The target is a bacterial NlpC/P60 domain-containing protein.

Target sequence: MNDLIGLKYCWGARPSDGCGKTDCFQLVCEIRSRLGLSDYTEKFGWAYWLYSPETLKPVHVARWLLMSGKRIKMPRDGAVALIARSKRPALGSVVDGRLIFISPGESVVSLPLDRVKAYYFWAD

Starting binder sequence: MVKELFEFEFDDFDIEKVEKLFQKEKKLKRKLYDYVKKTSKEMAKIMEKLEKAEEKRGSEEELREIIREANKLSPEDREIIAFVIDLVILELNQ

Co-folded model of the target and the binder:
Amino acid sequence: MNDLIGLKYCWGARPSDGCGKTDCFQLVCEIRSRLGLSDYTEKFGWAYWLYSPETLKPVHVARWLLMSGKRIKMPRDGAVALIARSKRPALGSVVDGRLIFISPGESVVSLPLDRVKAYYFWAD
Amino acid sequence: MVKELFEFEFDDFDIEKVEKLFQKEKKLKRKLYDYVKKTSKEMAKIMEKLEKAEEKRGSEEELREIIREANKLSPEDREIIAFVIDLVILELNQ
Repeated sequence: MNDLIGLKYCWGARPSDGCGKTDCFQLVCEIRSRLGLSDYTEKFGWAYWLYSPETLKPVHVARWLLMSGKRIKMPRDGAVALIARSKRPALGSVVDGRLIFISPGESVVSLPLDRVKAYYFWAD
Repeated sequence: MVKELFEFEFDDFDIEKVEKLFQKEKKLKRKLYDYVKKTSKEMAKIMEKLEKAEEKRGSEEELREIIREANKLSPEDREIIAFVIDLVILELNQ
């Protein structure tokens, strides 16, 4: 997963495109693919038709995660994390006991789970 | 009551509040649709197309066209109907 660290935020960009960029949704999709989990891209591609970087809010993403899966209190590898107390949507995945995530205007980072307040979801 | 579902603002994100509101949205779905239809003639036309697409499990292309129509609305109306379109698509994908 180290090759994902430092990718820059870009709405709609995919890590696999080789452009050094990702958004939070595509980051989660890439990590899930590497872990052999289900692909969210087909289920949530409509979001790019309905929303823009300026209109998408954390509440929209929370509804998606609540409908597509279940909230869990104890994170496990492959869990999706919604970052708490962010004005704009910020998502990541749990890998090897660490949170790999990106916020708008930032770069992909990896932090210990206890360094970031997040809500965790399991979908599969 | 239904109007409160559209006045949702987050300065301080609380997942438990979102979960409660989402359950209310699902329970009050019919009233939510009626509220949207009363906003304007344009909203009513779009909402009726969305309801038909929901009932017959319309194609991705039908949903995309409905979204294109919604995107031509004023920013305020677009924000309102986006919540409903979002809900319908989430339920269709279950």

All structures and binding outcomes here come from computation, not measurement.

Problem: Could L63M/D77P/L90T boost the binder's predicted affinity for the target?

Solution: No, binding likely stays level. The binder's positions 63 and 77 make no steady target contact before or after. On its sixth helix, Thr90 keeps leucine's contacts with target Trp46 and Met67, loses Trp64, and hydrogen-bonds to Arg63, perhaps an even trade. The starting binder remains the working design, on which each mutant is built.

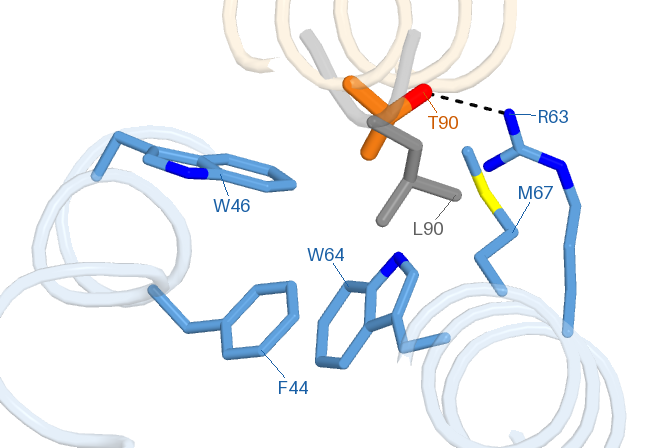
L90T, old side chain gray and new orange, with target Trp46, Arg63, Trp64 and Met67 in blue. Dashes in these pictures mark polar contacts in a single prediction; the discussion ignores those that don't recur across predictions.

Problem: Does E25H/N71M/L90R leave predicted binding intact?

Solution: No, it impairs binding severely, and no reliable complex emerges. The mutations replace binder residues that formed a salt bridge with target Arg63, a hydrogen bond to Trp49's backbone and a hydrophobic contact with Trp46, Trp64 and Met67. Arginine may suit that last patch poorly, but its effect is not isolated.

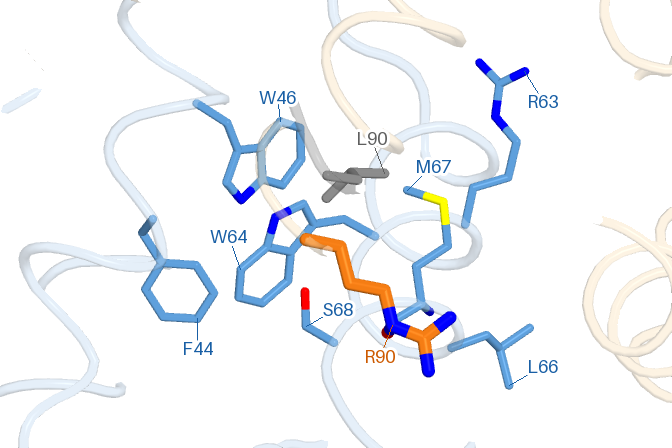
L90R with target Trp46, Arg63, Trp64 and Met67.

Problem: Is E16Y/I67F/D86N predicted to bind more tightly than the working design?

Solution: No, binding is essentially unchanged, so nothing is adopted. The binder's Tyr16 trades a salt bridge for packing against target Arg71, and Phe67 still covers target Trp49 and Leu50. Binder Asn86 keeps aspartate's hydrogen bond to target Tyr51 but loses the bonds to Trp64 and Arg63. New binder contacts with target Trp49 may compensate.

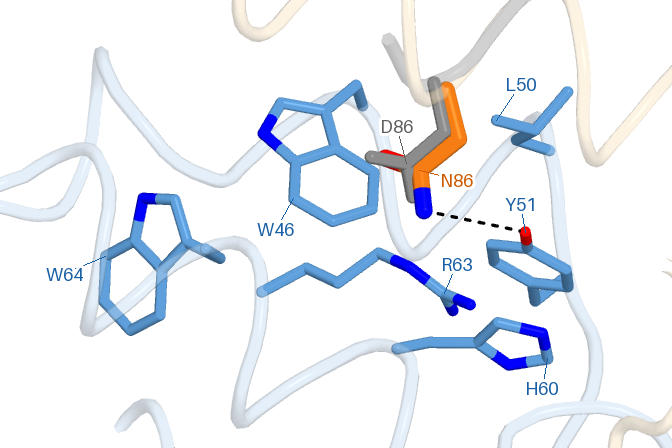
D86N with target Trp46, Tyr51, Arg63 and Trp64.

Problem: R64E/R78K/E79N: keep or toss, going by predicted binding?

Solution: Toss; binding worsens. The binder's Glu64 lies against target Trp49 as arginine did, Lys78 gains a hydrogen bond to target Leu50's backbone, and position 79 stays uninvolved. Arginine may suit an aromatic face better than glutamate does, but the contacts alone do not explain the loss.

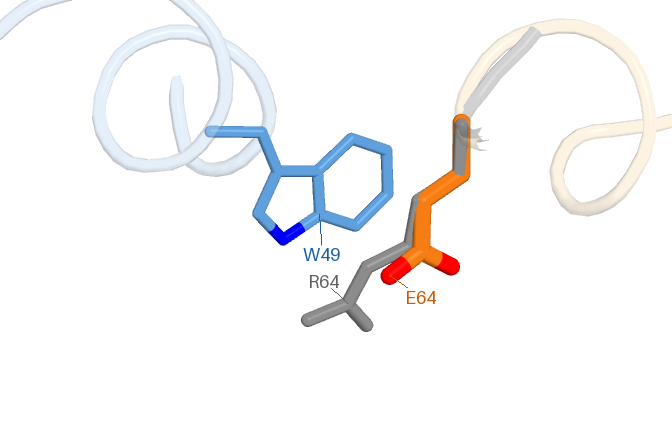
R64E with target Trp49.

Problem: What does F10L/K26Y/I85V do to the binder's predicted affinity?

Solution: It lowers it sharply. In the binder's first helix, Leu10 only grazes target Val59, where phenylalanine rested. Binder Val85 still meets target Leu50, and position 26 stays clear. Binder Asp86 also loses its hydrogen bonds to target Tyr51 and Trp64, suggesting that the smaller side chains loosen the fit.

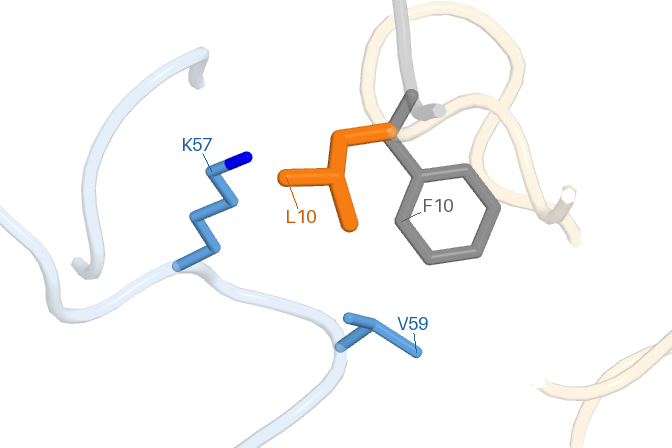
F10L with target Lys57 and Val59.

Problem: What's the computed verdict on E25I/N71E/L90H?

Solution: Very unfavourable, with much weaker binding and no dependable bound arrangement. Binder Ile25 cannot form glutamate's salt bridge with target Arg63, and His90 may fit poorly by the target's tryptophans. As in E25H/N71M/L90R, binder Asn71 also goes, so the causes cannot be separated.

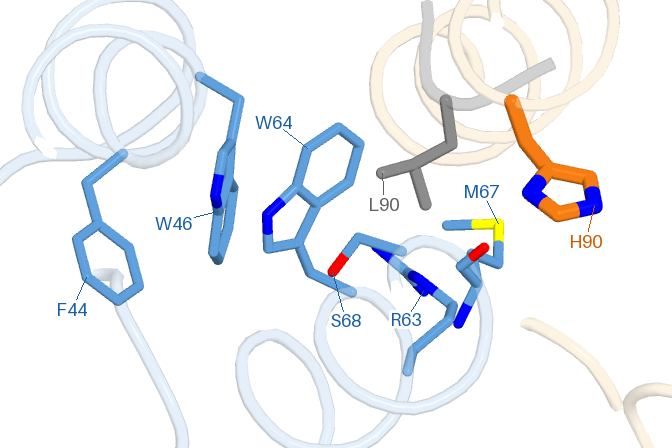
L90H with target Trp46, Trp64 and Met67.

Problem: Could D14G/E25R raise the binder's expected affinity?

Solution: No, it likely reduces binding. Binder Arg25 leaves target Arg63 for Met67, plausibly repelled by the like charge. In the binder's first loop, Gly14 loses a faint contact with target Tyr119, while neighbouring Phe13 cedes target Pro58 and Leu82 to binder Phe10. Either disturbance could contribute.

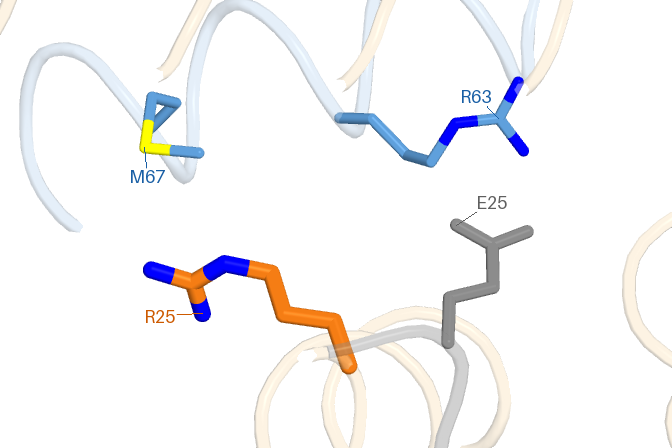
E25R with target Arg63 and Met67.

Problem: Does modelled binding survive E19K/F83M?

Solution: Yes, essentially untouched, and the working design stands. Binder Lys19 only brushes target Leu66, which glutamate lay against. Binder Met83 loses the ring's packing against target His60 and Arg63 but keeps a backbone hydrogen bond to Arg63, an interaction that needs no particular side chain.

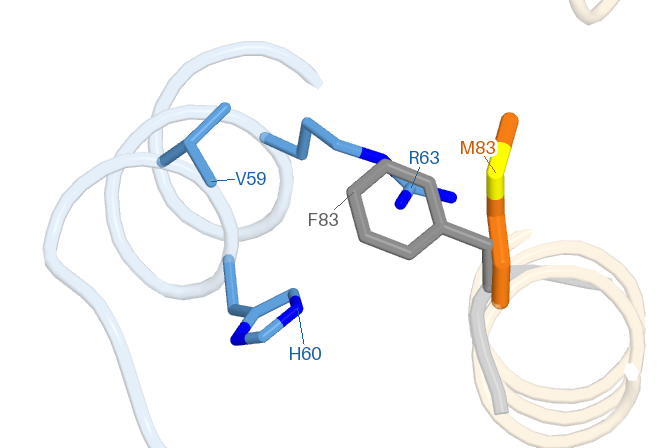
F83M with target Val59, His60 and Arg63.

Problem: Is E19P/D86N expected to grip the target more tightly than the working design?

Solution: No; binding is far weaker, with no credible docking. D86N was tolerated earlier, so suspicion falls on binder Pro19, replacing a glutamate beside target Leu66. Proline lacks a backbone amide hydrogen and could distort the binder's second helix, though the combination may also matter.

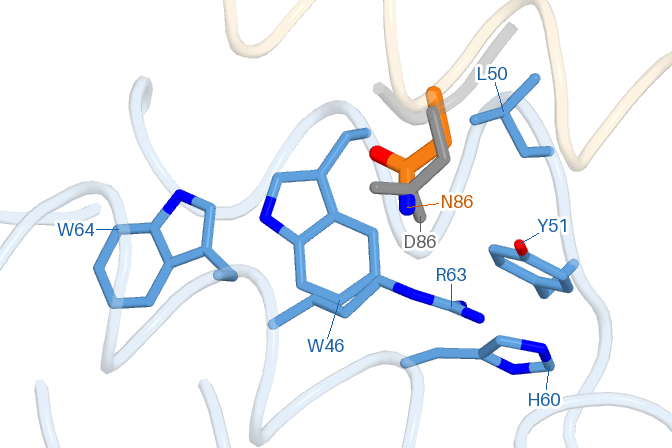
D86N with target Trp46, Tyr51, Arg63 and Trp64.

Problem: I67L/Q94Y: keep or toss, by the predictions?

Solution: Either. Binding is unaffected, and the working design stays. Binder Leu67, as hydrophobic as isoleucine, covers the same target residues, Trp49 and Leu50. At the binder's tip, Tyr94 gives up glutamine's packing and backbone hydrogen bond with target Met67, which appear dispensable here.

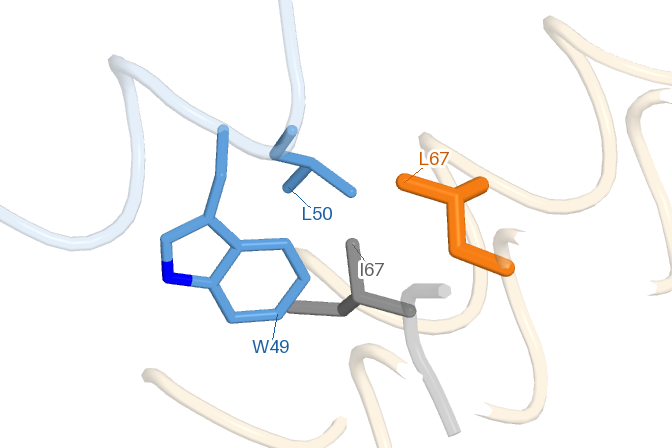
I67L with target Trp49 and Leu50.

Problem: How does F10L/R64K/I89V affect computed affinity?

Solution: It lowers it. Binder Leu10 loses touch with target Val59, while Lys64 and Val89 keep their target partners, Trp49 and Trp46. Both mutants carrying F10L fare badly, hinting that the ring matters, although each also shortens an isoleucine.

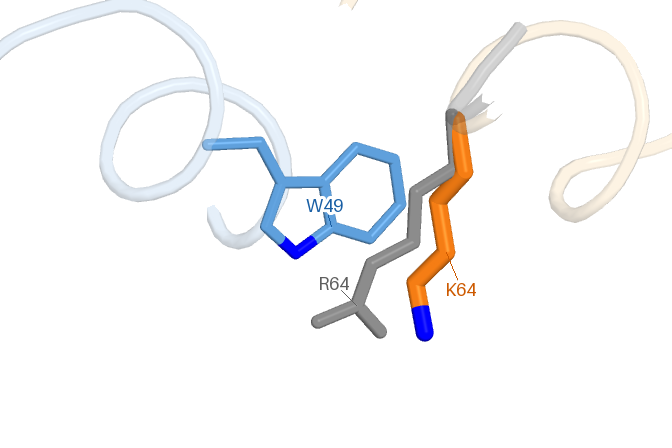
R64K with target Trp49.

Problem: What's the predicted verdict on E16D/F22D/E25Y?

Solution: Neutral. Binding is unchanged, and so is the working design. Binder Asp16 preserves the salt bridge to target Arg71. Binder Asp22 abandons phenylalanine's contacts with target Leu66 and Met67 but pairs with Arg63, as binder Tyr25 loses that salt bridge and simply leans on the arginine. One acid seems to stand in for another.

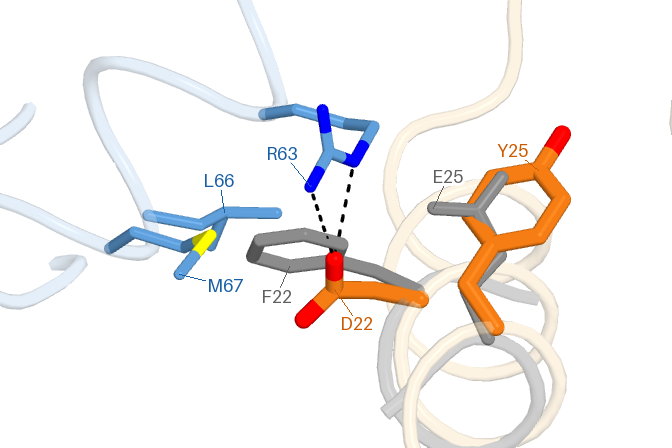
F22D and E25Y with target Arg63, Leu66 and Met67.

Problem: Could F22E/N71V strengthen modelled binding?

Solution: No, it likely reduces binding greatly, leaving no trustworthy complex. The binder loses its ring against target Arg63, Leu66 and Met67, and valine's side chain cannot hydrogen-bond to target Trp49's backbone. Yet earlier mutants tolerated losing the ring or that bond separately, so neither alone explains this.

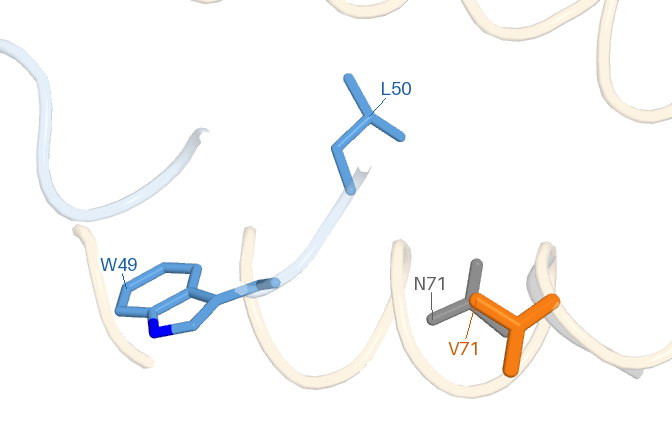
N71V, overlaid on the earlier design's pose, with target Trp49 and Leu50.

Problem: Does E9L/L90T preserve predicted binding?

Solution: Yes, and it improves it, becoming the working design. Binder Thr90 again hydrogen-bonds to target Arg63 while touching Trp46 and Met67. Binder Leu9 skims target Val59, which glutamate did not steadily reach, and binder Phe10 gains target Lys57 and His60. L90T brought no gain with its earlier companions, so E9L or the pairing may be responsible.

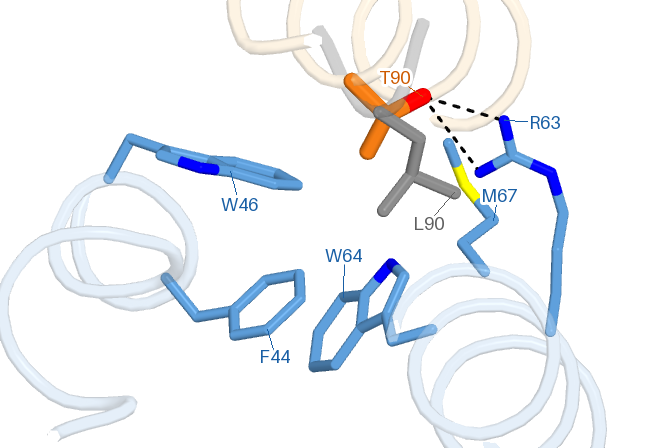
L90T with target Trp46, Arg63 and Met67.

Problem: Is I15E/E16Y/I85L computed to bind more tightly than the new working design?

Solution: No; binding is much weaker. Binder Glu15 takes over the salt bridge to target Arg71 as Tyr16 disengages, but loses isoleucine's contact with target Phe121. Binder Leu85 still meets target Leu50. E16Y was tolerated before, so a charge beside the target's aromatic Tyr119 and Phe121 is a plausible cause, though I85L may contribute.

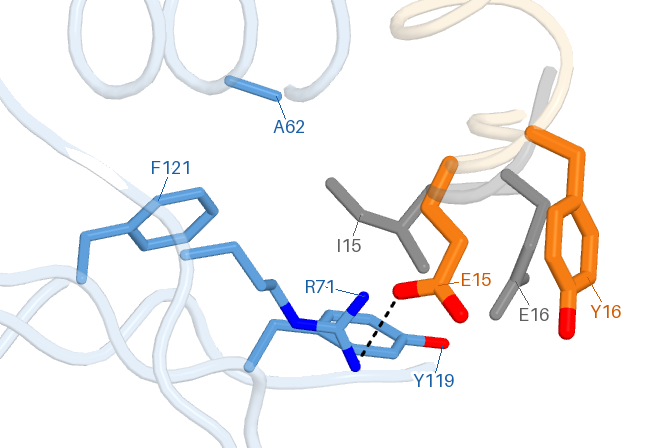
I15E and E16Y with target Arg71, Tyr119 and Phe121.

Problem: F10E/F13S/E25D: keep or toss, for expected binding?

Solution: Toss; binding worsens greatly, and the binder shifts position. Binder Phe10 had covered target Lys57, Val59 and His60, and Phe13 had covered Pro58, Val59, Ala62, Leu82 and Tyr119. Now Glu10 just grazes target Lys87, while Ser13 and Asp25 make no steady contact, ending the latter position's salt bridge to target Arg63. Losing the rings probably removes a hydrophobic anchor.

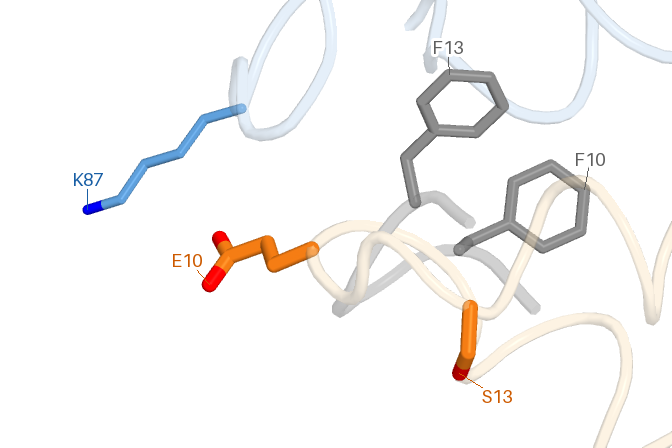
F13S and F10E, with the old binder overlaid on the new pose, and target Lys87.

Problem: What does L9M/I67A/Q94K do to predicted affinity?

Solution: It raises it, and this mutant becomes the working design. Binder Met9 lightly touches target Lys57, Val59 and His60, which binder Phe10 releases. Binder Ala67 keeps target Trp49 but not Leu50, and Lys94 loosens from target Met67. Elsewhere, binder Phe8 and Phe22 gain target Val59, and Glu19 gains Arg71. The mutated residues add little contact, so the benefit may come from the interface resettling.

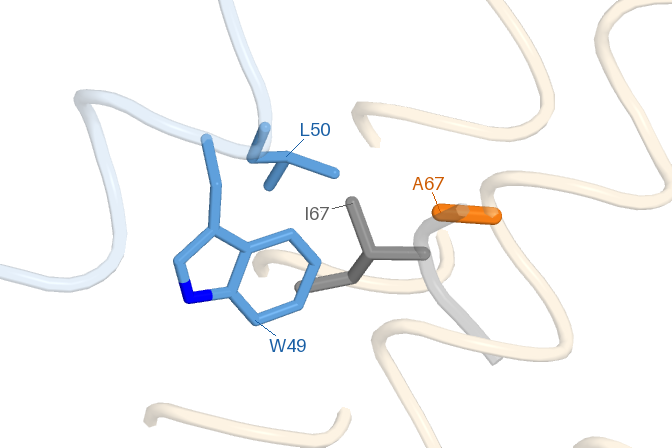
I67A with target Trp49 and Leu50.

Problem: What's the modelled verdict on M9A/F22E/R64I?

Solution: Strongly unfavourable, with far weaker binding. Binder Glu22 stays against target Arg63 but loses phenylalanine's contact with Val59. Binder Ala9 no longer reaches target His60, and Ile64 remains on target Trp49. Binder Glu79 also loses a salt bridge to target Lys57. Lost hydrophobic cover may matter, but no mutation is isolated.

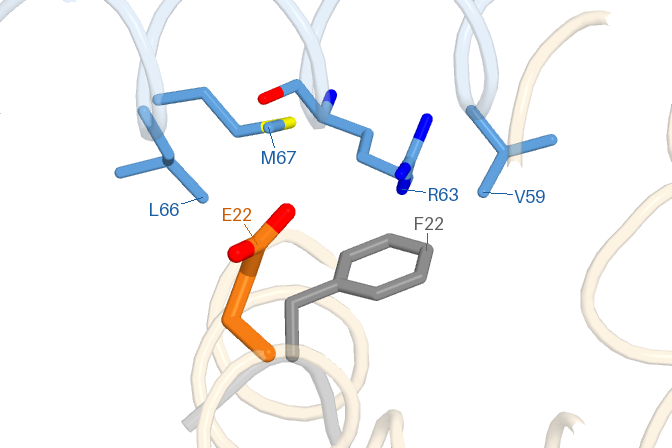
F22E with target Val59, Arg63, Leu66 and Met67.

The best design carries E9M/I67A/L90T/Q94K relative to the start and is predicted to bind far better, with a confidently modelled interface.

Final sequence: MVKELFEFMFDDFDIEKVEKLFQKEKKLKRKLYDYVKKTSKEMAKIMEKLEKAEEKRGSEEELREIAREANKLSPEDREIIAFVIDLVITELNK

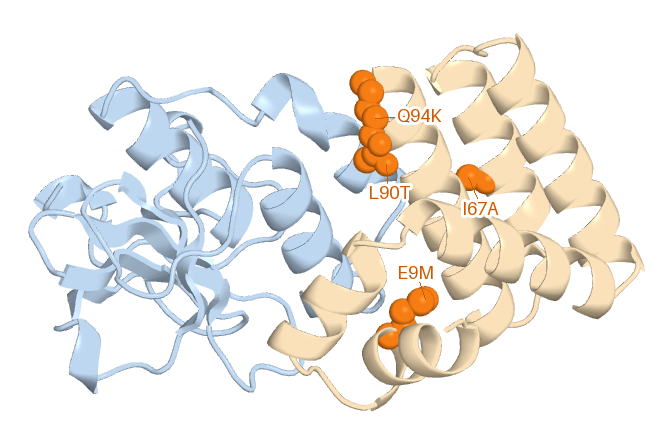
The final complex, target pale blue and binder pale orange, with side chains that differ from the start as orange spheres.

The predictions favour hydrophobic cover across the target's patch around Val59 and Tyr119, supplied by binder Phe8, Phe13, Ile15, Val18 and Phe22. Target Trp46, Trp49 and Leu50 are covered by binder Arg64, Ala82, Ile85 and Ile89, with room for a small residue at binder position 67. An uncharged, nonpolar side chain at binder position 9 accompanies both gains.

The target's positive charges favour acidic or hydrogen-bonding partners: binder Glu25, Asp86 and Thr90 for Arg63, Glu16 and Glu19 for Arg71, and Glu79 for Lys57. Binder Asp86 also bonds to target Tyr51 and Trp64, although asparagine can be tolerated there.

The predictions discourage proline within the binder's second helix, polar replacements at 13 and 15, glutamate at 22, and arginine at 25 or 90. Every mutant altering binder Phe10, Arg64, Asn71 or Ile85 also fares worse. Because mutations always came in groups, these cautions remain inferences.